Engineer: The target is the biofilm growth-associated repressor: METPAIQETDYNLDAMRGAAYKASSLLKAMGNADRLMLLCQLSQGEHCVSDLEQKVGIGQPTLSQQLGVLREEMLVATRRDGKQIYYRVASAPVLAVLQVLYAQFCAPRPLFNDEAD

The starting binder is: SKESEETLAWILYIARRAVAAGLNDSPAGFMFVYNAAKNHAKSFIKREKDPEKVALVRFTVAMLREVKRELKKGGESLKEITERVQAEFAKLAQ

Analyst: All structures and outcomes here are computed rather than measured, so real binding may differ.

Engineer: Binder R16, in helix 1, has no steady target contact. If I drop R16A from the panel, do I miss a better predicted binder?

Analyst: No, drop it; predicted binding declines sharply. The mutant cannot be placed reliably on the target. R16 may support the binder's own fold, but the contacts offer no explanation.

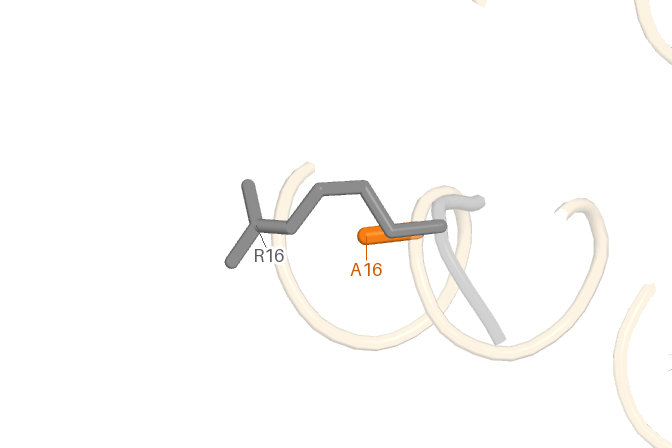
R16A overlaid on the baseline pose, with the old side chain gray and the new orange; target residues, blue elsewhere, are too distant to draw. The close-ups each come from a single predicted structure, whose polar contacts are dashed; the text goes by what most predictions agree on, which may be fewer bonds.

Engineer: Binder T7, in helix 1, also lacks a steady contact. Would T7F be a step backward?

Analyst: Yes, predicted binding worsens greatly, and no dependable bound arrangement emerges. A bulky ring may not fit where the small threonine sits.

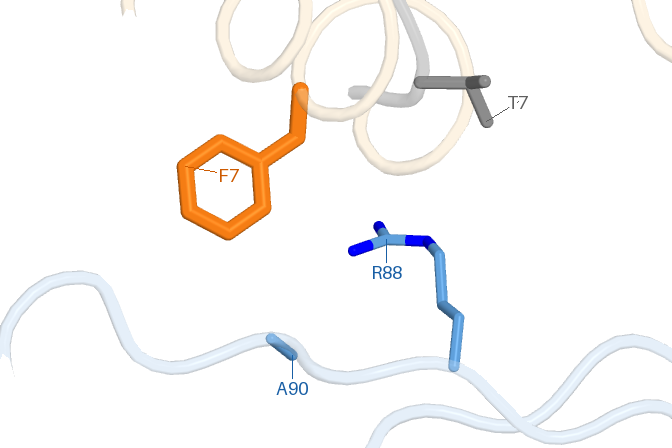
T7F overlaid on the baseline pose, with target R88 and A90.

Engineer: Binder R47, in helix 2, forms a salt bridge with target E46 and lies against the like-charged target R79. True or false: R47Y would boost predicted affinity.

Analyst: False; it is expected to stay level. Tyrosine finds no steady partner, and some contacts from binder W10 and K38 disappear. Relief of charge repulsion may offset the lost attraction.

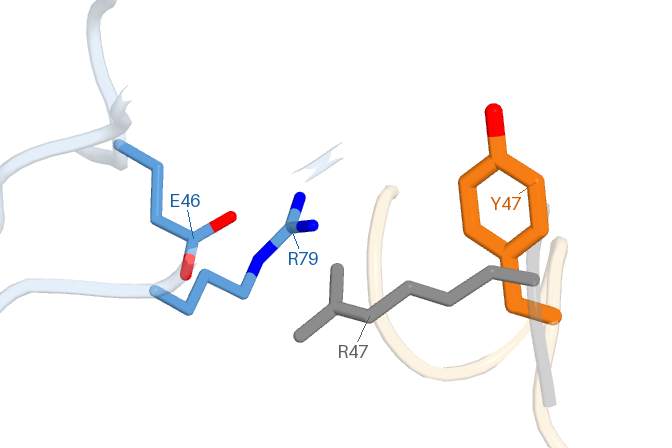
R47Y with target E46 and R79.

Engineer: Binder R65, in helix 3, rests against target D117 in a salt bridge. I'm tempted to drop R65F. Would I miss an improvement?

Analyst: Yes, keep it; it is predicted to bind better and becomes the baseline. Phenylalanine only grazes target D117, so the salt bridge seems dispensable, though the contacts don't explain the gain.

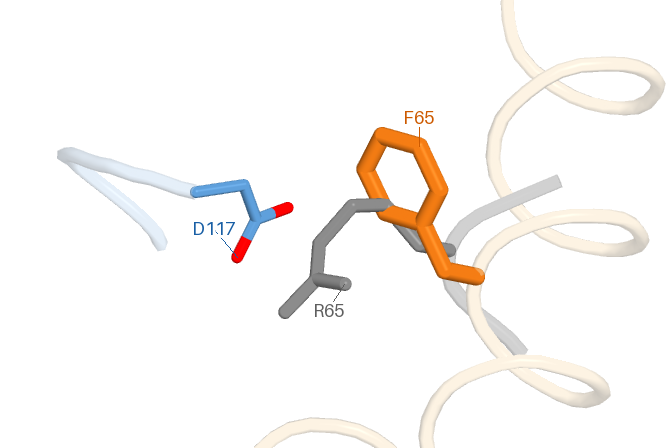
R65F with target D117.

Engineer: In this baseline, binder T7 brushes target R88. Would T7F be a step backward here?

Analyst: Yes, modelled binding is again far worse, with no trustworthy placement. Seeing this in both backgrounds suggests there is too little room for the ring.

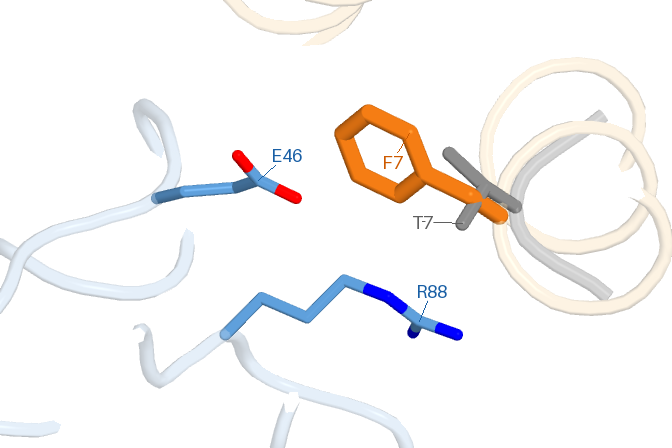
T7F overlaid on the baseline pose, with target E46 and R88.

Engineer: Binder N35, in helix 2, just reaches target Q44. True or false: N35G would raise predicted affinity.

Analyst: False; computed affinity goes down. Glycine still skims target Q44, but binder E3 and W10 lose contacts. Its flexible backbone may loosen the helix, affecting distant parts of the interface.

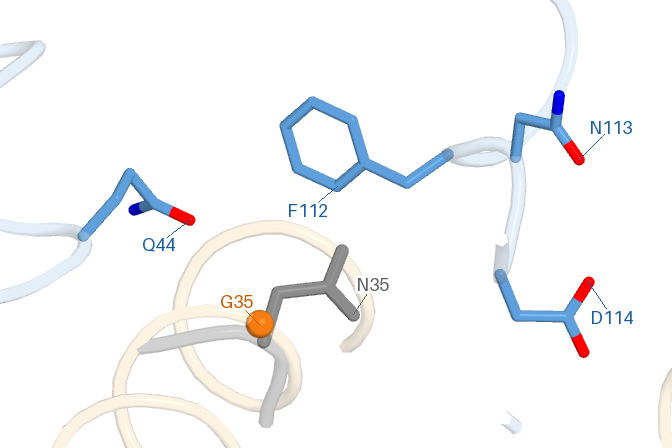
N35G with target Q44, F112, N113 and D114.

Engineer: Binder H40, in helix 2, hydrogen-bonds to the backbone of target S43 and sits against target G45 and R88. Would skipping H40L cost me an improvement?

Analyst: No, skip it; predicted binding declines. Leucine touches target G45 and E46, but its side chain cannot hydrogen-bond. That loss probably outweighs a new bond between binder S43 and target E46.

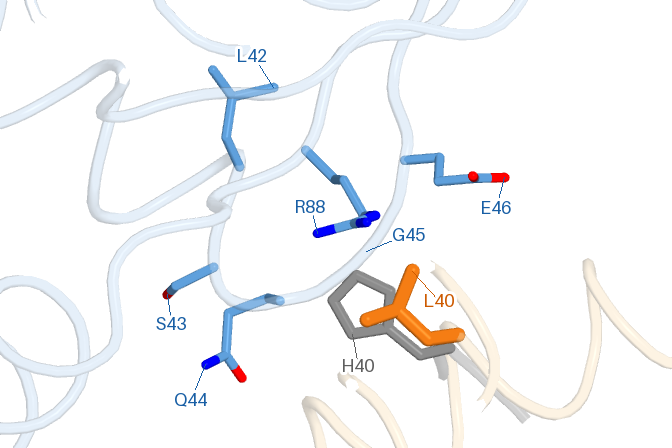
H40L with target S43, G45, E46 and R88.

Engineer: Binder Y13, in helix 1, covers target A92 and L95. Would Y13G set the binder back?

Analyst: Yes, expected binding worsens greatly. Glycine makes no steady contact, and binder W10 and R17 lose hydrogen bonds to the target. The mutation likely both uncovers a hydrophobic patch and weakens the helix.

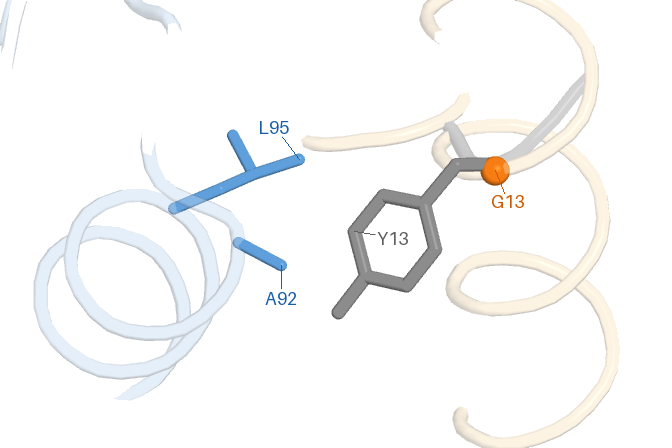
Y13G with target A92 and L95.

Engineer: Binder A28, early in helix 2, touches target A103. True or false: A28S would boost predicted affinity.

Analyst: False; modelled affinity stays level, so alanine remains. Serine leans on target Y102 instead, apparently trading one small contact for another.

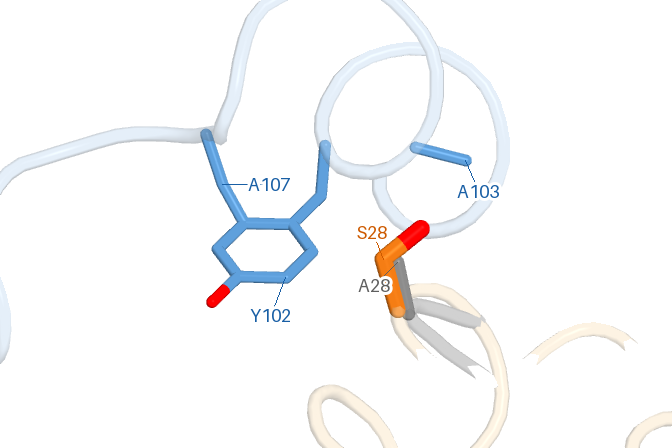
A28S with target Y102, A103 and A107.

Engineer: Binder A36, in helix 2, nestles against target Q44. If I leave out A36R, am I missing an improvement?

Analyst: No, leave it out; predicted binding declines. Arginine keeps that contact and hydrogen-bonds to target S43, but binder E3 and W10 lose contacts. The long side chain may nudge helix 1 out of position.

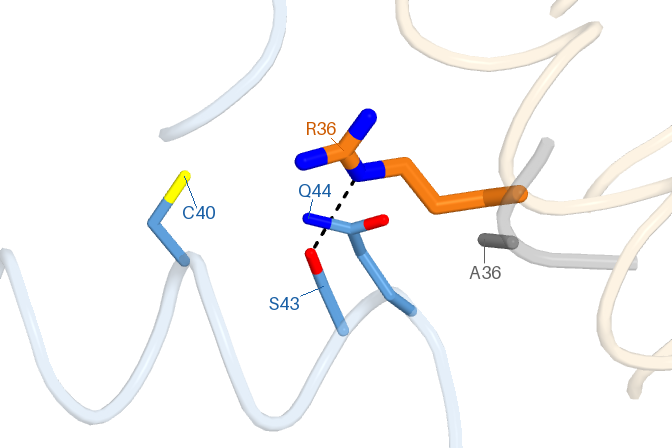
A36R with target C40, S43 and Q44.

Engineer: Binder S26, in the loop before helix 2, has no steady target partner. Would S26D be a step backward?

Analyst: No, a predicted step forward, and it joins R65F in the baseline. Aspartate only brushes target Q99, while binder G29, V33 and K38 lose contacts, so the interface doesn't explain the gain. A negative charge may stabilize the start of the helix, where backbone NH groups lack partners.

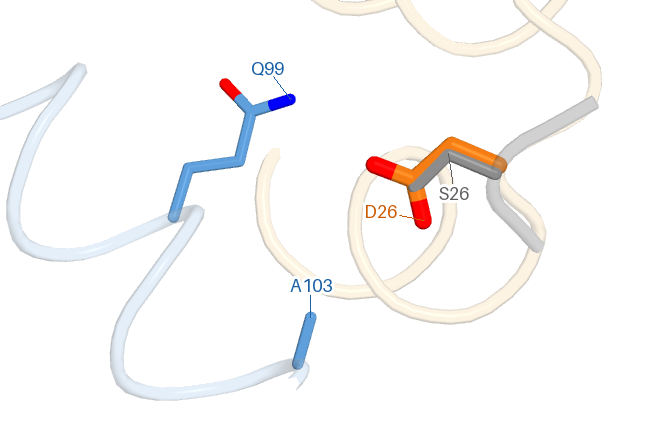
S26D with target Q99 and A103.

Engineer: The binder's own S43, in helix 2, rests on target E46. True or false: S43G would increase predicted affinity.

Analyst: False; it is expected to fall. Glycine loses that contact, although binder E3 and M31 gain others. Lost packing and a more flexible helix are both plausible causes.

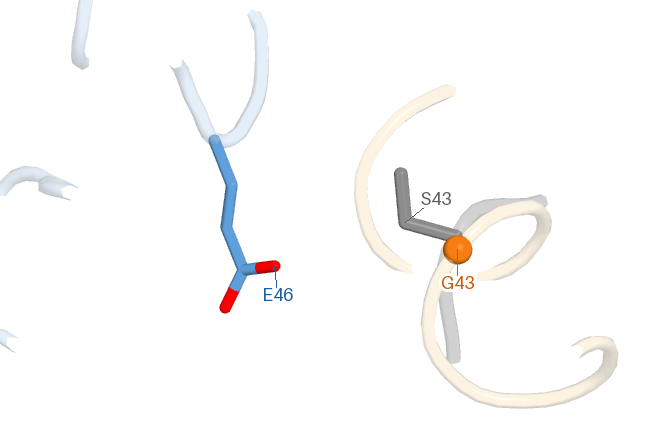
Binder mutation S43G with target E46.

Engineer: Binder H40 now hydrogen-bonds to the backbones of target S43 and G45 and still touches target R88. Would dropping H40W mean missing an improvement?

Analyst: No, drop it; computed binding declines. Tryptophan spreads across target Q44, G45, E46 and R88, but keeps only the bond to target S43. Binder W10 also loses its hydrogen bond. With the leucine result, this suggests histidine has both the size and the polarity for this site.

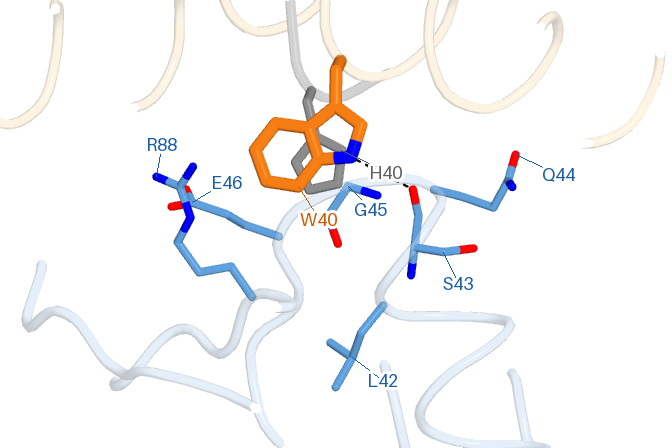
H40W with target S43, Q44, G45, E46 and R88.

Engineer: Binder W10, in helix 1, lies along target R88 through A92 and L95, and hydrogen-bonds to the backbone of target V89. Would W10F be a step backward?

Analyst: Yes, predicted binding is far worse. Phenylalanine touches only target V89. It lacks tryptophan's breadth and its ring NH donor, and both probably matter.

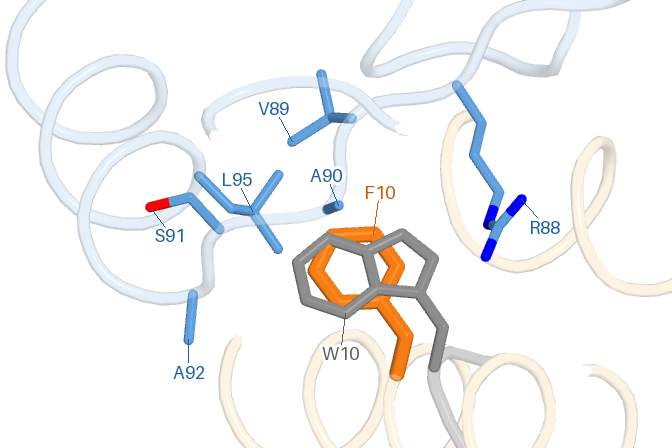
W10F with target R88 through A92 and L95.

Engineer: Back to binder Y13, which lies over target A92 and L95. True or false: Y13N would boost predicted affinity.

Analyst: False; modelled affinity drops. The shorter, polar asparagine scarcely reaches either residue. As with glycine, the likely problem is the loss of a ring covering nonpolar surface.

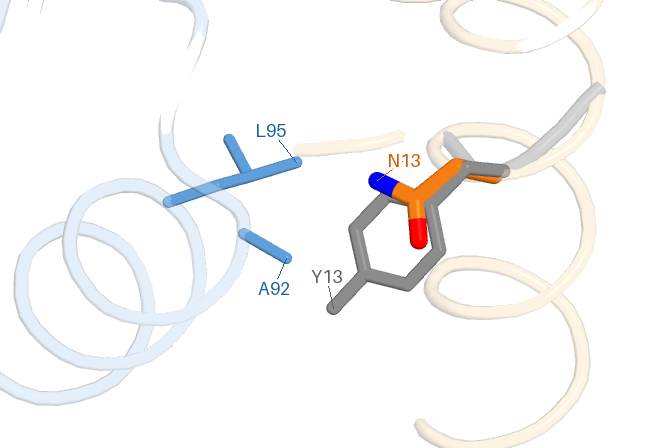
Y13N with target A92 and L95.

Engineer: Binder R47 still pairs with target E46 beside target R79. I'm tempted to omit R47Y on this baseline. Would I miss anything?

Analyst: No, it is predicted to bind about the same, so arginine stays. Tyrosine now rests on target R79, while binder H40 loses its hydrogen bonds to the target backbone. Again, reduced repulsion may balance the losses.

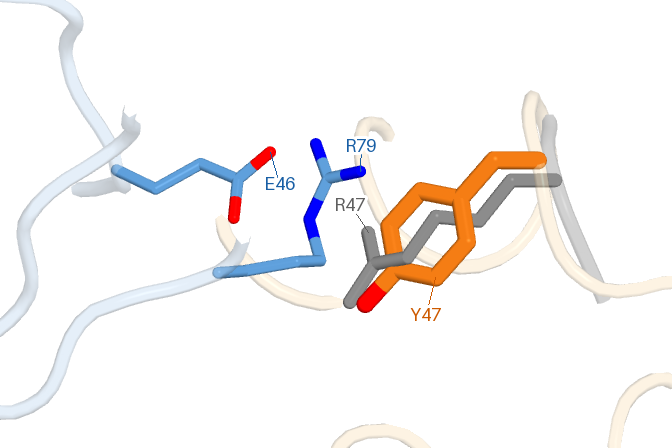
R47Y with target E46 and R79.

Engineer: Binder N35 makes only glancing contact with target Q44. Would N35Y move the binder backward?

Analyst: Yes, expected binding worsens. Tyrosine reaches target D114, which also gains a salt bridge with binder K72. Those additions don't explain the decline, but asparagine fares better than both a smaller and a larger replacement.

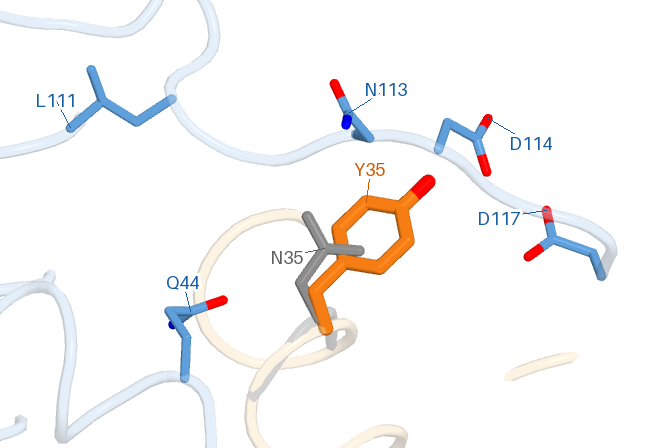
N35Y with target Q44, L111, N113, D114 and D117.

Engineer: Binder R47 retains its contacts with target E46 and R79. True or false: R47P would raise predicted affinity.

Analyst: False; computed affinity falls steeply. Proline has no steady contact, and binder S43 loses its hold on target E46. Since tyrosine gives up the salt bridge at little cost, distortion of the helix by proline is the likelier cause.

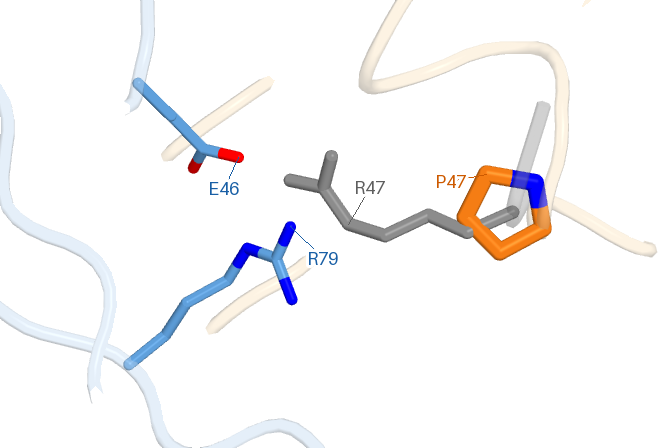
R47P with target E46 and R79.

Engineer: Binder V33, in helix 2, touches target Q99. If I drop V33L, do I miss an improvement?

Analyst: Yes, keep it; it is predicted to bind better and enters the baseline. Leucine reaches target L95 as well as Q99, while binder R17 leaves target L95. Its longer reach probably fills this hydrophobic spot better, and leucine generally suits helices more than valine does.

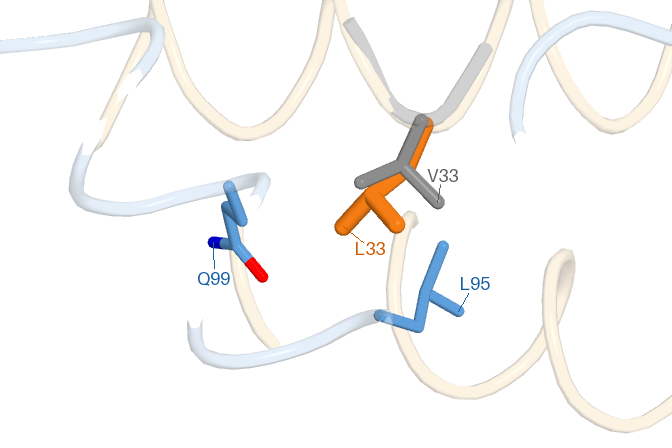
V33L with target L95 and Q99.

Engineer: Which design is best overall?

Analyst: The one carrying S26D, V33L and R65F. It is predicted to bind far better than the start, with a confidently modelled interface in which binder D26 now hydrogen-bonds to target Q99.

Its sequence is: SKESEETLAWILYIARRAVAAGLNDDPAGFMFLYNAAKNHAKSFIKREKDPEKVALVRFTVAMLFEVKRELKKGGESLKEITERVQAEFAKLAQ

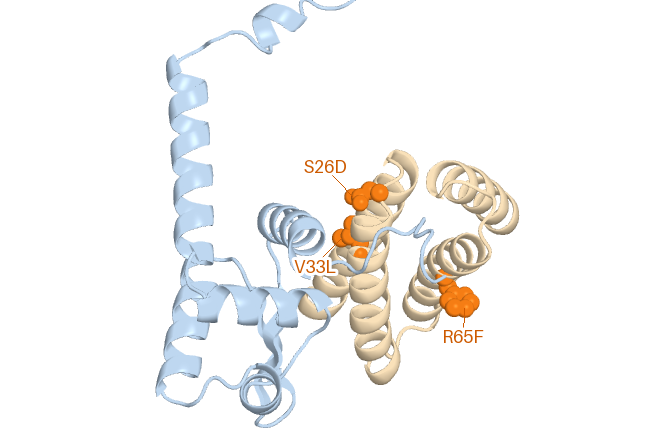
The final complex, with the target pale blue, the binder pale orange and the side chains changed by S26D, V33L and R65F as orange spheres.

Engineer: What does this target want from a binder?

Analyst: The predictions favor large aromatic side chains on binder helix 1: W10 to cover the stretch around target V89 and bond to its backbone, and Y13 over target A92 and L95. On helix 2, they favor hydrophobic L33 against target L95 and Q99, small A36 against target Q44, and compact, polar H40 bonding to the backbones of target S43 and G45. Binder F32 also spans target Q44, L98, Q99 and Y102, while binder R17 and N39 add hydrogen bonds, though no mutant tests these positions.

Aspartate at binder position 26 and phenylalanine at 65 are favored for less certain reasons, and positions 28 and 47 tolerate serine and tyrosine respectively. The predictions argue against glycine or proline at the helical sites tried, bulky replacements at binder positions 7, 35, 36 and 40, and trimming binder R16 to alanine. They also disfavor extra contacts that come at the expense of binder W10's hold on the target.